# Mutational analysis of a minibinder against a gamma-glutamylcyclotransferase family protein

The target is a gamma-glutamylcyclotransferase family protein from Gemmataceae.

Target sequence: MKWLFVYGSLRRGQENHHWLAGQRFQGEAVTRKCYRLVQHAGYPALVVAKSEQEAQTIAGEVWEVTEECLAALDAFEEVPRLYVRQSVCLADSWPQEVEAYFLSPQQADWAAGNKMPQGKSAKSV

Starting binder sequence: SEEERARRAANITVAYRVLRRAADEAAKTDPERGNRILIVARLLRKSGGRLSEEGVEELRRVLRAGRYSEPELRATREVIRAQ

The two are predicted to dock like this:
Amino acid sequence: MKWLFVYGSLRRGQENHHWLAGQRFQGEAVTRKCYRLVQHAGYPALVVAKSEQEAQTIAGEVWEVTEECLAALDAFEEVPRLYVRQSVCLADSWPQEVEAYFLSPQQADWAAGNKMPQGKSAKSV
Amino acid sequence: SEEERARRAANITVAYRVLRRAADEAAKTDPERGNRILIVARLLRKSGGRLSEEGVEELRRVLRAGRYSEPELRATREVIRAQ
Repeated sequence: MKWLFVYGSLRRGQENHHWLAGQRFQGEAVTRKCYRLVQHAGYPALVVAKSEQEAQTIAGEVWEVTEECLAALDAFEEVPRLYVRQSVCLADSWPQEVEAYFLSPQQADWAAGNKMPQGKSAKSV
Repeated sequence: SEEERARRAANITVAYRVLRRAADEAAKTDPERGNRILIVARLLRKSGGRLSEEGVEELRRVLRAGRYSEPELRATREVIRAQ
């Protein structure tokens, strides 16, 4: 079992929540002021903030998920080419390390040099 | 209806596979184009079948540049028509 922070379309009531069917909700959470959301083809994506000035707190949910669910989510997020899954710093303590999907460094570099295809108005991950 | 949702989901799955394969092939000689196609593929799945005008244009270019089976063409055309 792994603990996952979700901040967009995987949240309860959002378009892609069905990917978490049968998994265990642990609670609402907020990140520490270390990150920001960027737009990636019309969807918000989490990145490490480059400065304190741009840093934000990001609201979301923590879920306990099986390894099978994680494998499906990794494929859904095109890990490792578009996203990477790594530790996220949350304001509150949790029983285990919590991970989240972050925009991959290579994808951030590509986006700076290329026009990205746009999605519909997005719900974040 | 449940039947309509199942058909739409099946078409999205086929279109995703077309885009994913095209992205891998394009990346062999043109990494930037390969990445652009991969983003469209992921957006198609993440949005439940919705694409921007730019995403539709990319899918059309993929279809023109490659060879696809009739079931693949049918599914991807339905995805485009539904936009």

All structures and outcomes described here are computed predictions, and none is an experimental measurement.

1. The first candidate carries the binder mutations D24Y/E32L. D24, in helix 1, forms a salt bridge with target R81, while E32, in helix 2, only grazes target W110 and N114. The variant's predicted grip on the target loosens greatly, and no reliable binding pose emerges. Losing the charge pair may contribute, but the two mutations cannot be judged separately.

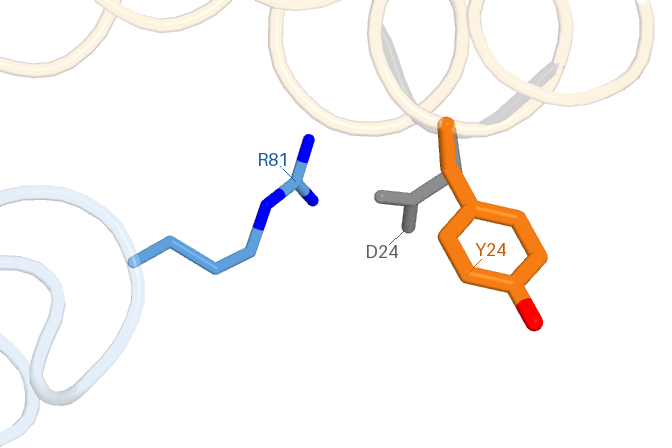
D24Y beside target R81, overlaid on the earlier pose, with the old side chain gray, the new one orange and the target residue blue. Each close-up shows one of several predicted models, with close polar atoms joined by dashes; the text counts only contacts that most of the models share.

2. P31E replaces a helix 2 proline that has no lasting contact with the target. The interface is predicted to become much weaker than that of the starting design. The binder can no longer be placed with confidence, which the contacts do not explain.

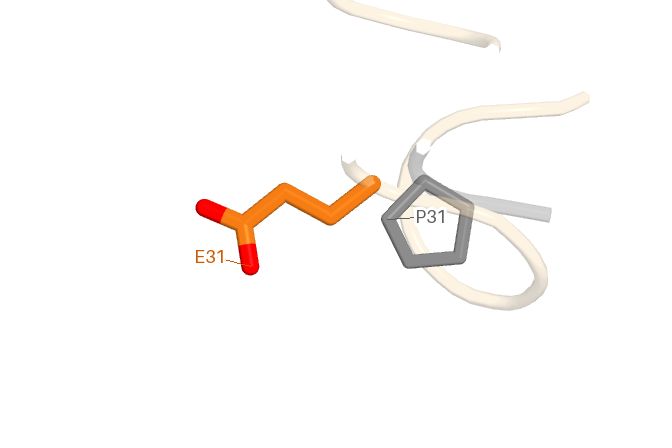
P31E overlaid on the earlier pose, with no target residue near enough to draw.

3. N35Q lengthens a helix 2 side chain that hydrogen-bonds to target Q107 and rests against W110. This form is computed to perform worse than the starting design. Q35 keeps both contacts, and binder E32 also settles against target W110, so the contacts offer no clear cause.

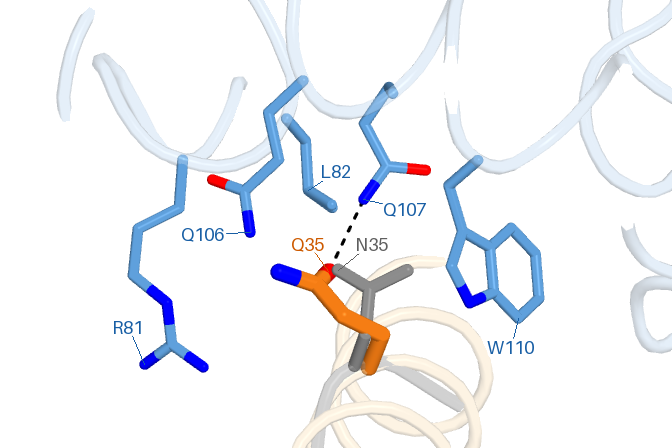
N35Q with target Q106, Q107 and W110.

4. D24R reverses the charge of the helix 1 residue paired with target R81. The modelled grip loosens relative to the starting design. R24 finds no stable partner, and although binder R20 now lies against target E78 and clear of R81, an acid facing that arginine has become a base, which is probably unfavorable.

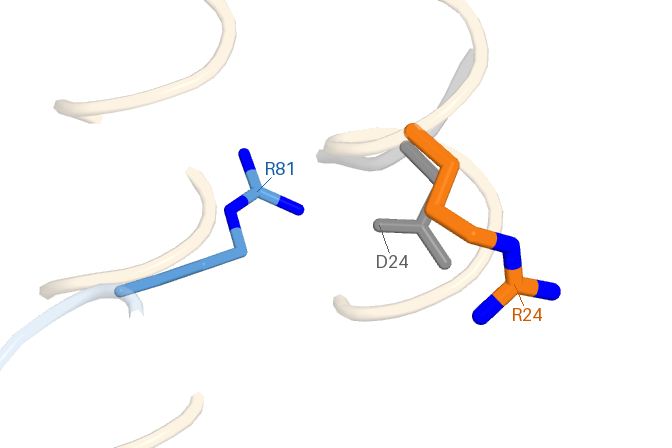
D24R with target R81.

5. R42I/E54Q alters helices 2 and 3. R42 forms a salt bridge with target E77, hydrogen-bonds to Y83 and lies against E78, L82 and Y83, whereas E54 merely brushes target K115 to Q118. The interface is expected to become far weaker, so the starting design stays. No dependable pose is found. The loss of the well-connected arginine is the likelier cause, though it is not isolated.

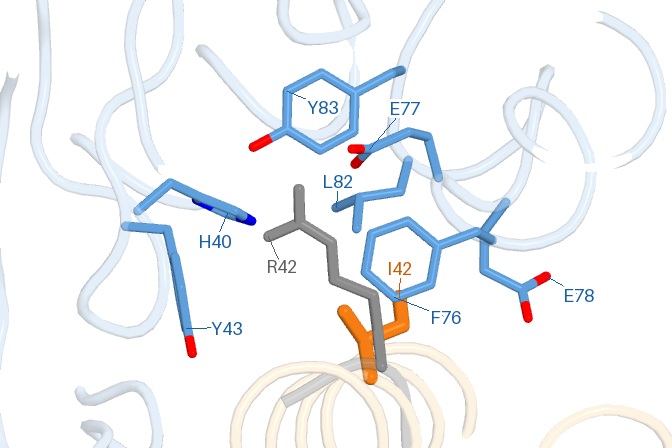
R42I with target E77, E78, L82 and Y83.

6. A27Y places an aromatic ring in helix 1, where alanine scarcely reaches target R81. This form is predicted to outperform the starting design and becomes the best design so far. Y27 lies against target R81, and binder I39 and L43 gain contacts with target H40 and P117, respectively. Target R81 loses both its salt bridge to binder D24 and its proximity to the like-charged binder R20. The ring plausibly gives the flat, charged end of the arginine a broad surface to rest on.

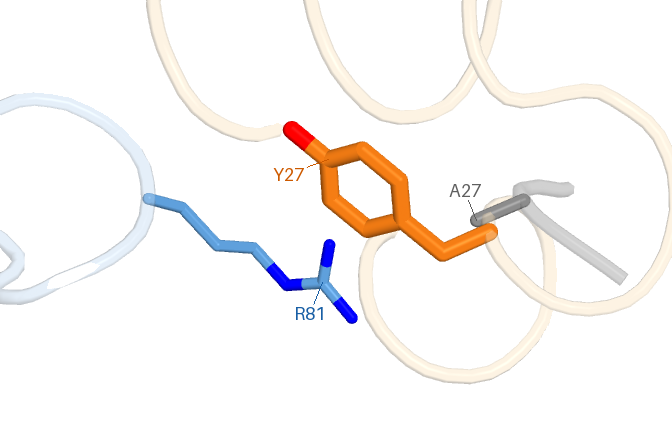
A27Y with target R81.

7. L43V/R45Y changes two helix 2 residues of the A27Y design. L43 contacts target A41, Y43 and P117 to G119, and R45 leans on target W19 and F76. The predicted grip loosens. V43 now only skims target A41, and Y45 hardly reaches F76. Thinner packing at both sites probably outweighs gains elsewhere, including the restored bridge from binder D24 to target R81, but neither mutation can be blamed alone.

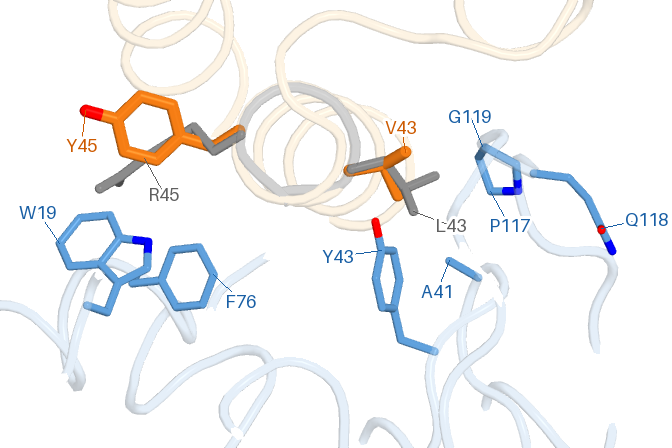
L43V/R45Y with target W19, A41, Y43 and F76.

8. I39L moves the branch point of a helix 2 side chain that touches target H40, L82, W110, M116 and P117. The computed interface becomes weaker than in the best design so far. L39 retains only L82 and W110, and binder R42 loses its packing against target E77. Since the two side chains are equal in size, shape seems to matter here.

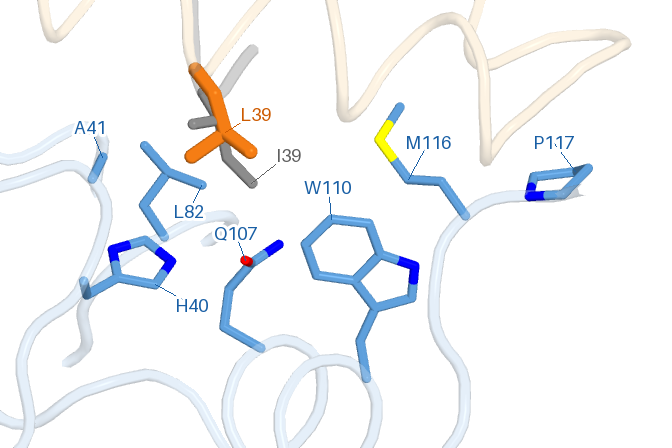
I39L with target H40, L82, W110, M116 and P117.

9. Y27N exchanges the helix 1 ring lying against target R81 for a small amide. This form is expected to perform worse than the best design so far. N27 hydrogen-bonds to target R81, while binder Y16 loses its packing against target E78. The hydrogen bond apparently does not make up for the aromatic surface.

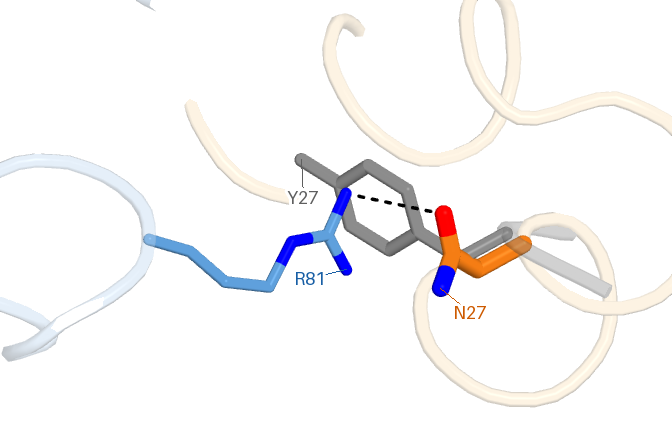
Y27N with target R81.

10. P31E/R42H changes two helix 2 positions. P31 has no persistent partner, while R42 bonds with target E77 and Y83 and also touches E78 and L82. The predicted grip tightens, and both mutations join A27Y in the best design so far. H42 gives up the salt bridge and the Y83 contact, but hydrogen-bonds to the backbone of target F76 and stays against E77, E78 and L82. Binder I39 loses target L82. E31 makes no lasting contact and was unfavorable alone in the starting design, so histidine is the more plausible source of the gain, although it is never tested separately.

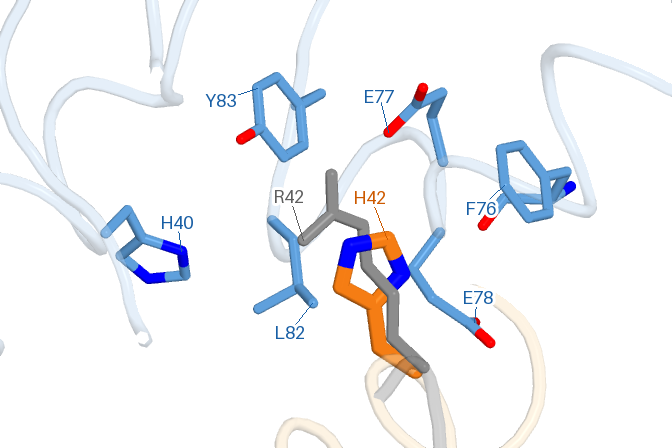
R42H with target F76, E77, E78 and L82.

11. K46E reverses the charge of a helix 2 lysine that pairs with target E77, lies against Y43 and F76, and makes a backbone hydrogen bond with N16. The interface is predicted to become weaker. The binder adopts a different pose, with E46 against target V48. Repulsion from target E77 probably disfavors the original arrangement.

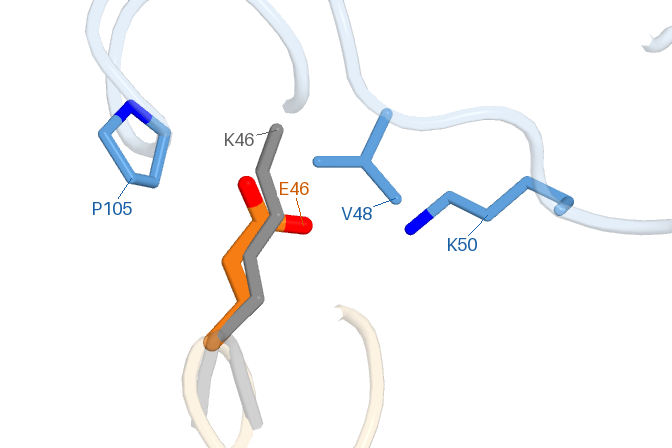
K46E with target V48, K50 and P105, the old binder overlaid on the new pose.

12. N35S shortens a helix 2 residue that, at this stage, only rests against target W110. This form is computed to perform better than the best design so far and replaces it. S35 keeps that contact and hydrogen-bonds to target Q107. Elsewhere, binder D24 and R20 are again near target R81, and binder I39 loses target W110, M116 and P117. Given the result with glutamine, a short polar side chain may simply fit this spot more easily.

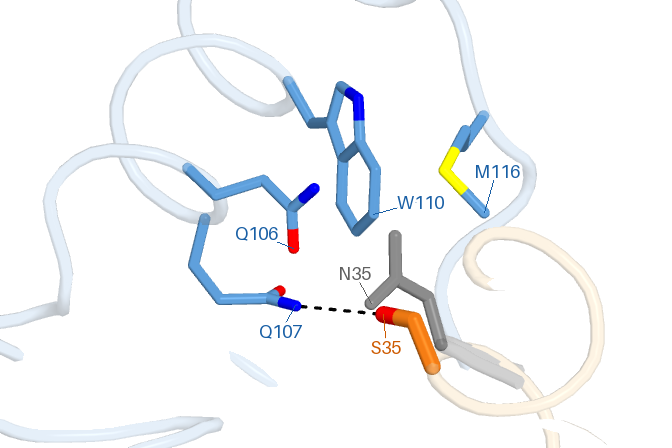
N35S with target Q106, Q107, W110 and M116.

13. Y27E/K46D introduces an acid into each of helices 1 and 2. Y27 lies against target R81, and K46 engages target N16, Y43, F76 and E77. The modelled grip loosens sharply. The binder sits differently, with E27 forming a salt bridge to target R32 and D46 just brushing target V48 and Q86. Losing the ring and placing an acid opposite target E77 may both contribute.

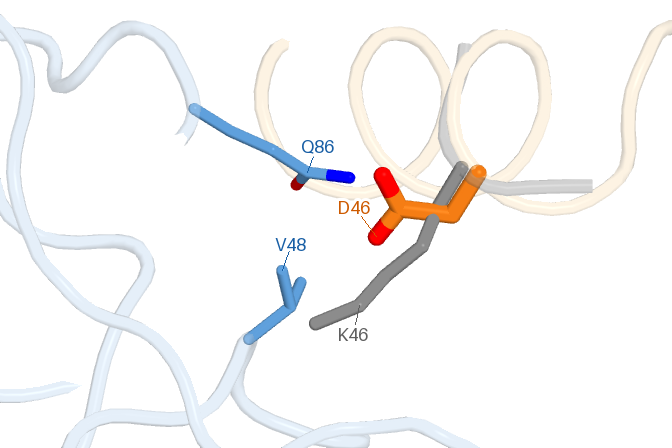
K46D with target V48 and Q86, the old binder overlaid on the new pose.

14. I39Y enlarges a helix 2 residue that now contacts only target H40. The interface is expected to become much weaker. Y39 reaches target H40 and L82, but the pose shifts. The ring is perhaps too bulky to fit without displacing the helix, so an added contact need not be a benefit.

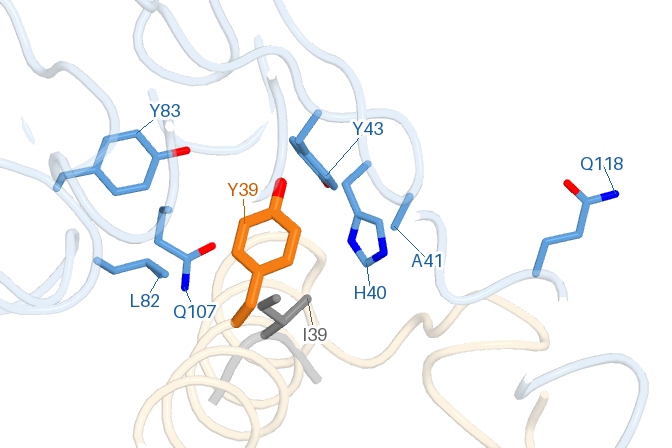
I39Y with target H40, A41, Y43 and L82.

15. L43F puts a ring in place of the helix 2 leucine that sits against target A41 and Y43. This form is predicted to perform on a par with the best design so far, and leucine is retained. F43 has the same partners, suggesting that the site accepts a larger hydrophobic group without rewarding it.

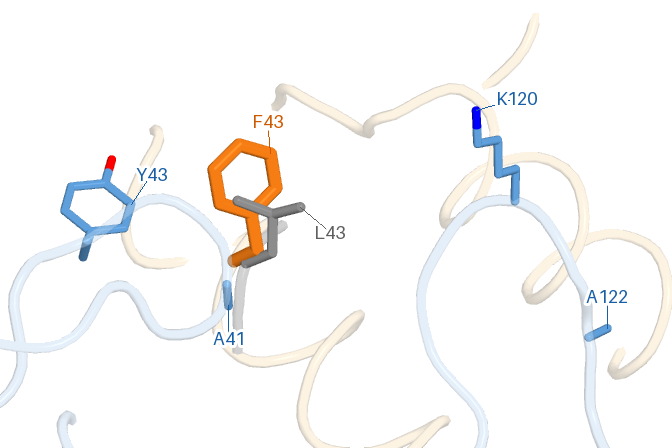
L43F with target A41, Y43, K120 and A122.

16. K46G/E54R removes the helix 2 lysine that engages target N16, Y43, F76 and E77, and reverses a helix 3 charge with no stable target partner. The computed grip loosens greatly. In a different pose, G46 has no lasting contact and R54 pairs with target E52. Losing the lysine is a likely cause, and glycine may also destabilize the helix, but an effect of E54R cannot be excluded.

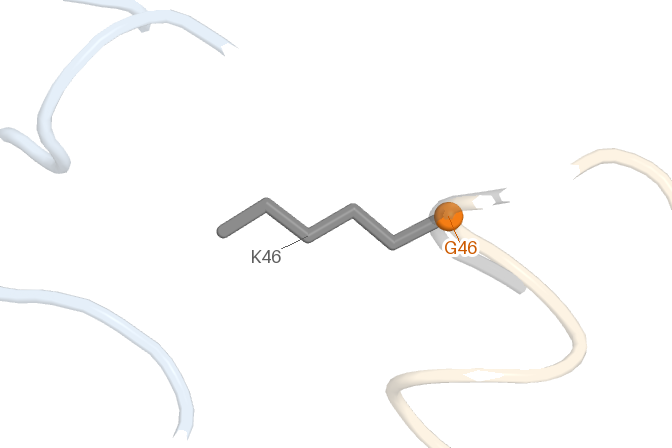
K46G, the old binder overlaid on the new pose, with no target residue near enough to draw.

17. Y27D substitutes a short acid for the helix 1 ring against target R81. The interface is predicted to become far weaker, and no trustworthy pose is obtained. Although aspartate could in principle pair with arginine, this position appears to need a broad surface more than an opposite charge.

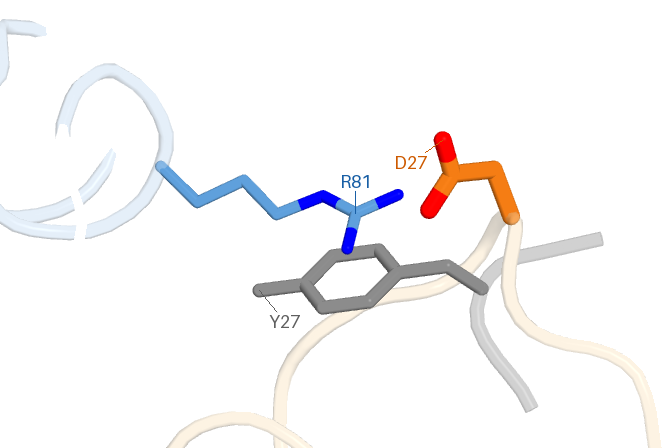
Y27D with target R81, overlaid on the earlier pose.

The best design overall is candidate 12, which carries A27Y/P31E/N35S/R42H. It is predicted to bind far better than the starting design, and its interface is modelled with confidence.

Final binder sequence: SEEERARRAANITVAYRVLRRAADEAYKTDEERGSRILIVAHLLRKSGGRLSEEGVEELRRVLRAGRYSEPELRATREVIRAQ

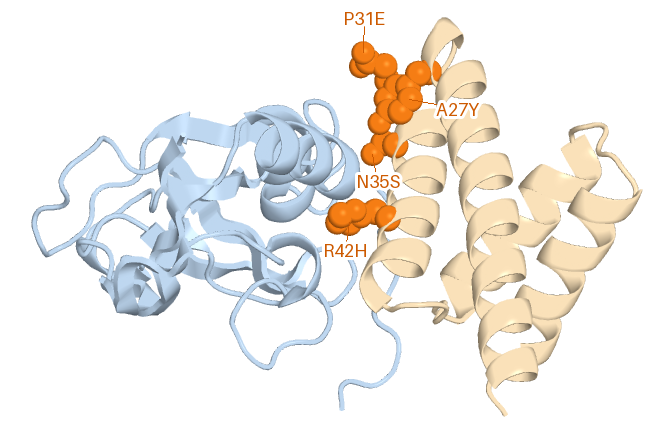
The final complex, with the target pale blue, the binder pale orange and the side chains of A27Y/P31E/N35S/R42H as orange spheres.

The predictions favor a binder whose helix 2 carries most of the interface, against target F76 to L82 and H40 to Y43. Binder position 46 favors lysine, which offers a charge to target E77 and a hydrocarbon stem to Y43 and F76. Histidine at 42, adopted together with E31, reaches the backbone of target F76, and in the final model E31 hydrogen-bonds to target Q106. Position 35 favors a small polar residue such as serine beside target Q107 and W110. Hydrophobic packing comes from isoleucine at 39, leucine or phenylalanine at 43, and the unvaried L38.

On helix 1, the predictions favor tyrosine at 27 and aspartate at 24, both facing target R81. Binder Y16 and R20 bond with target E78, and binder R50 with target E15, although no candidate tests them. The changes to avoid are acids at 27 or 46, asparagine at 27, arginine at 24, glutamine at 35, and leucine or tyrosine at 39. P31E is disfavored on its own in the starting design, while D24Y, R42I, L43V, R45Y and K46G are suspect only on the evidence of double mutations.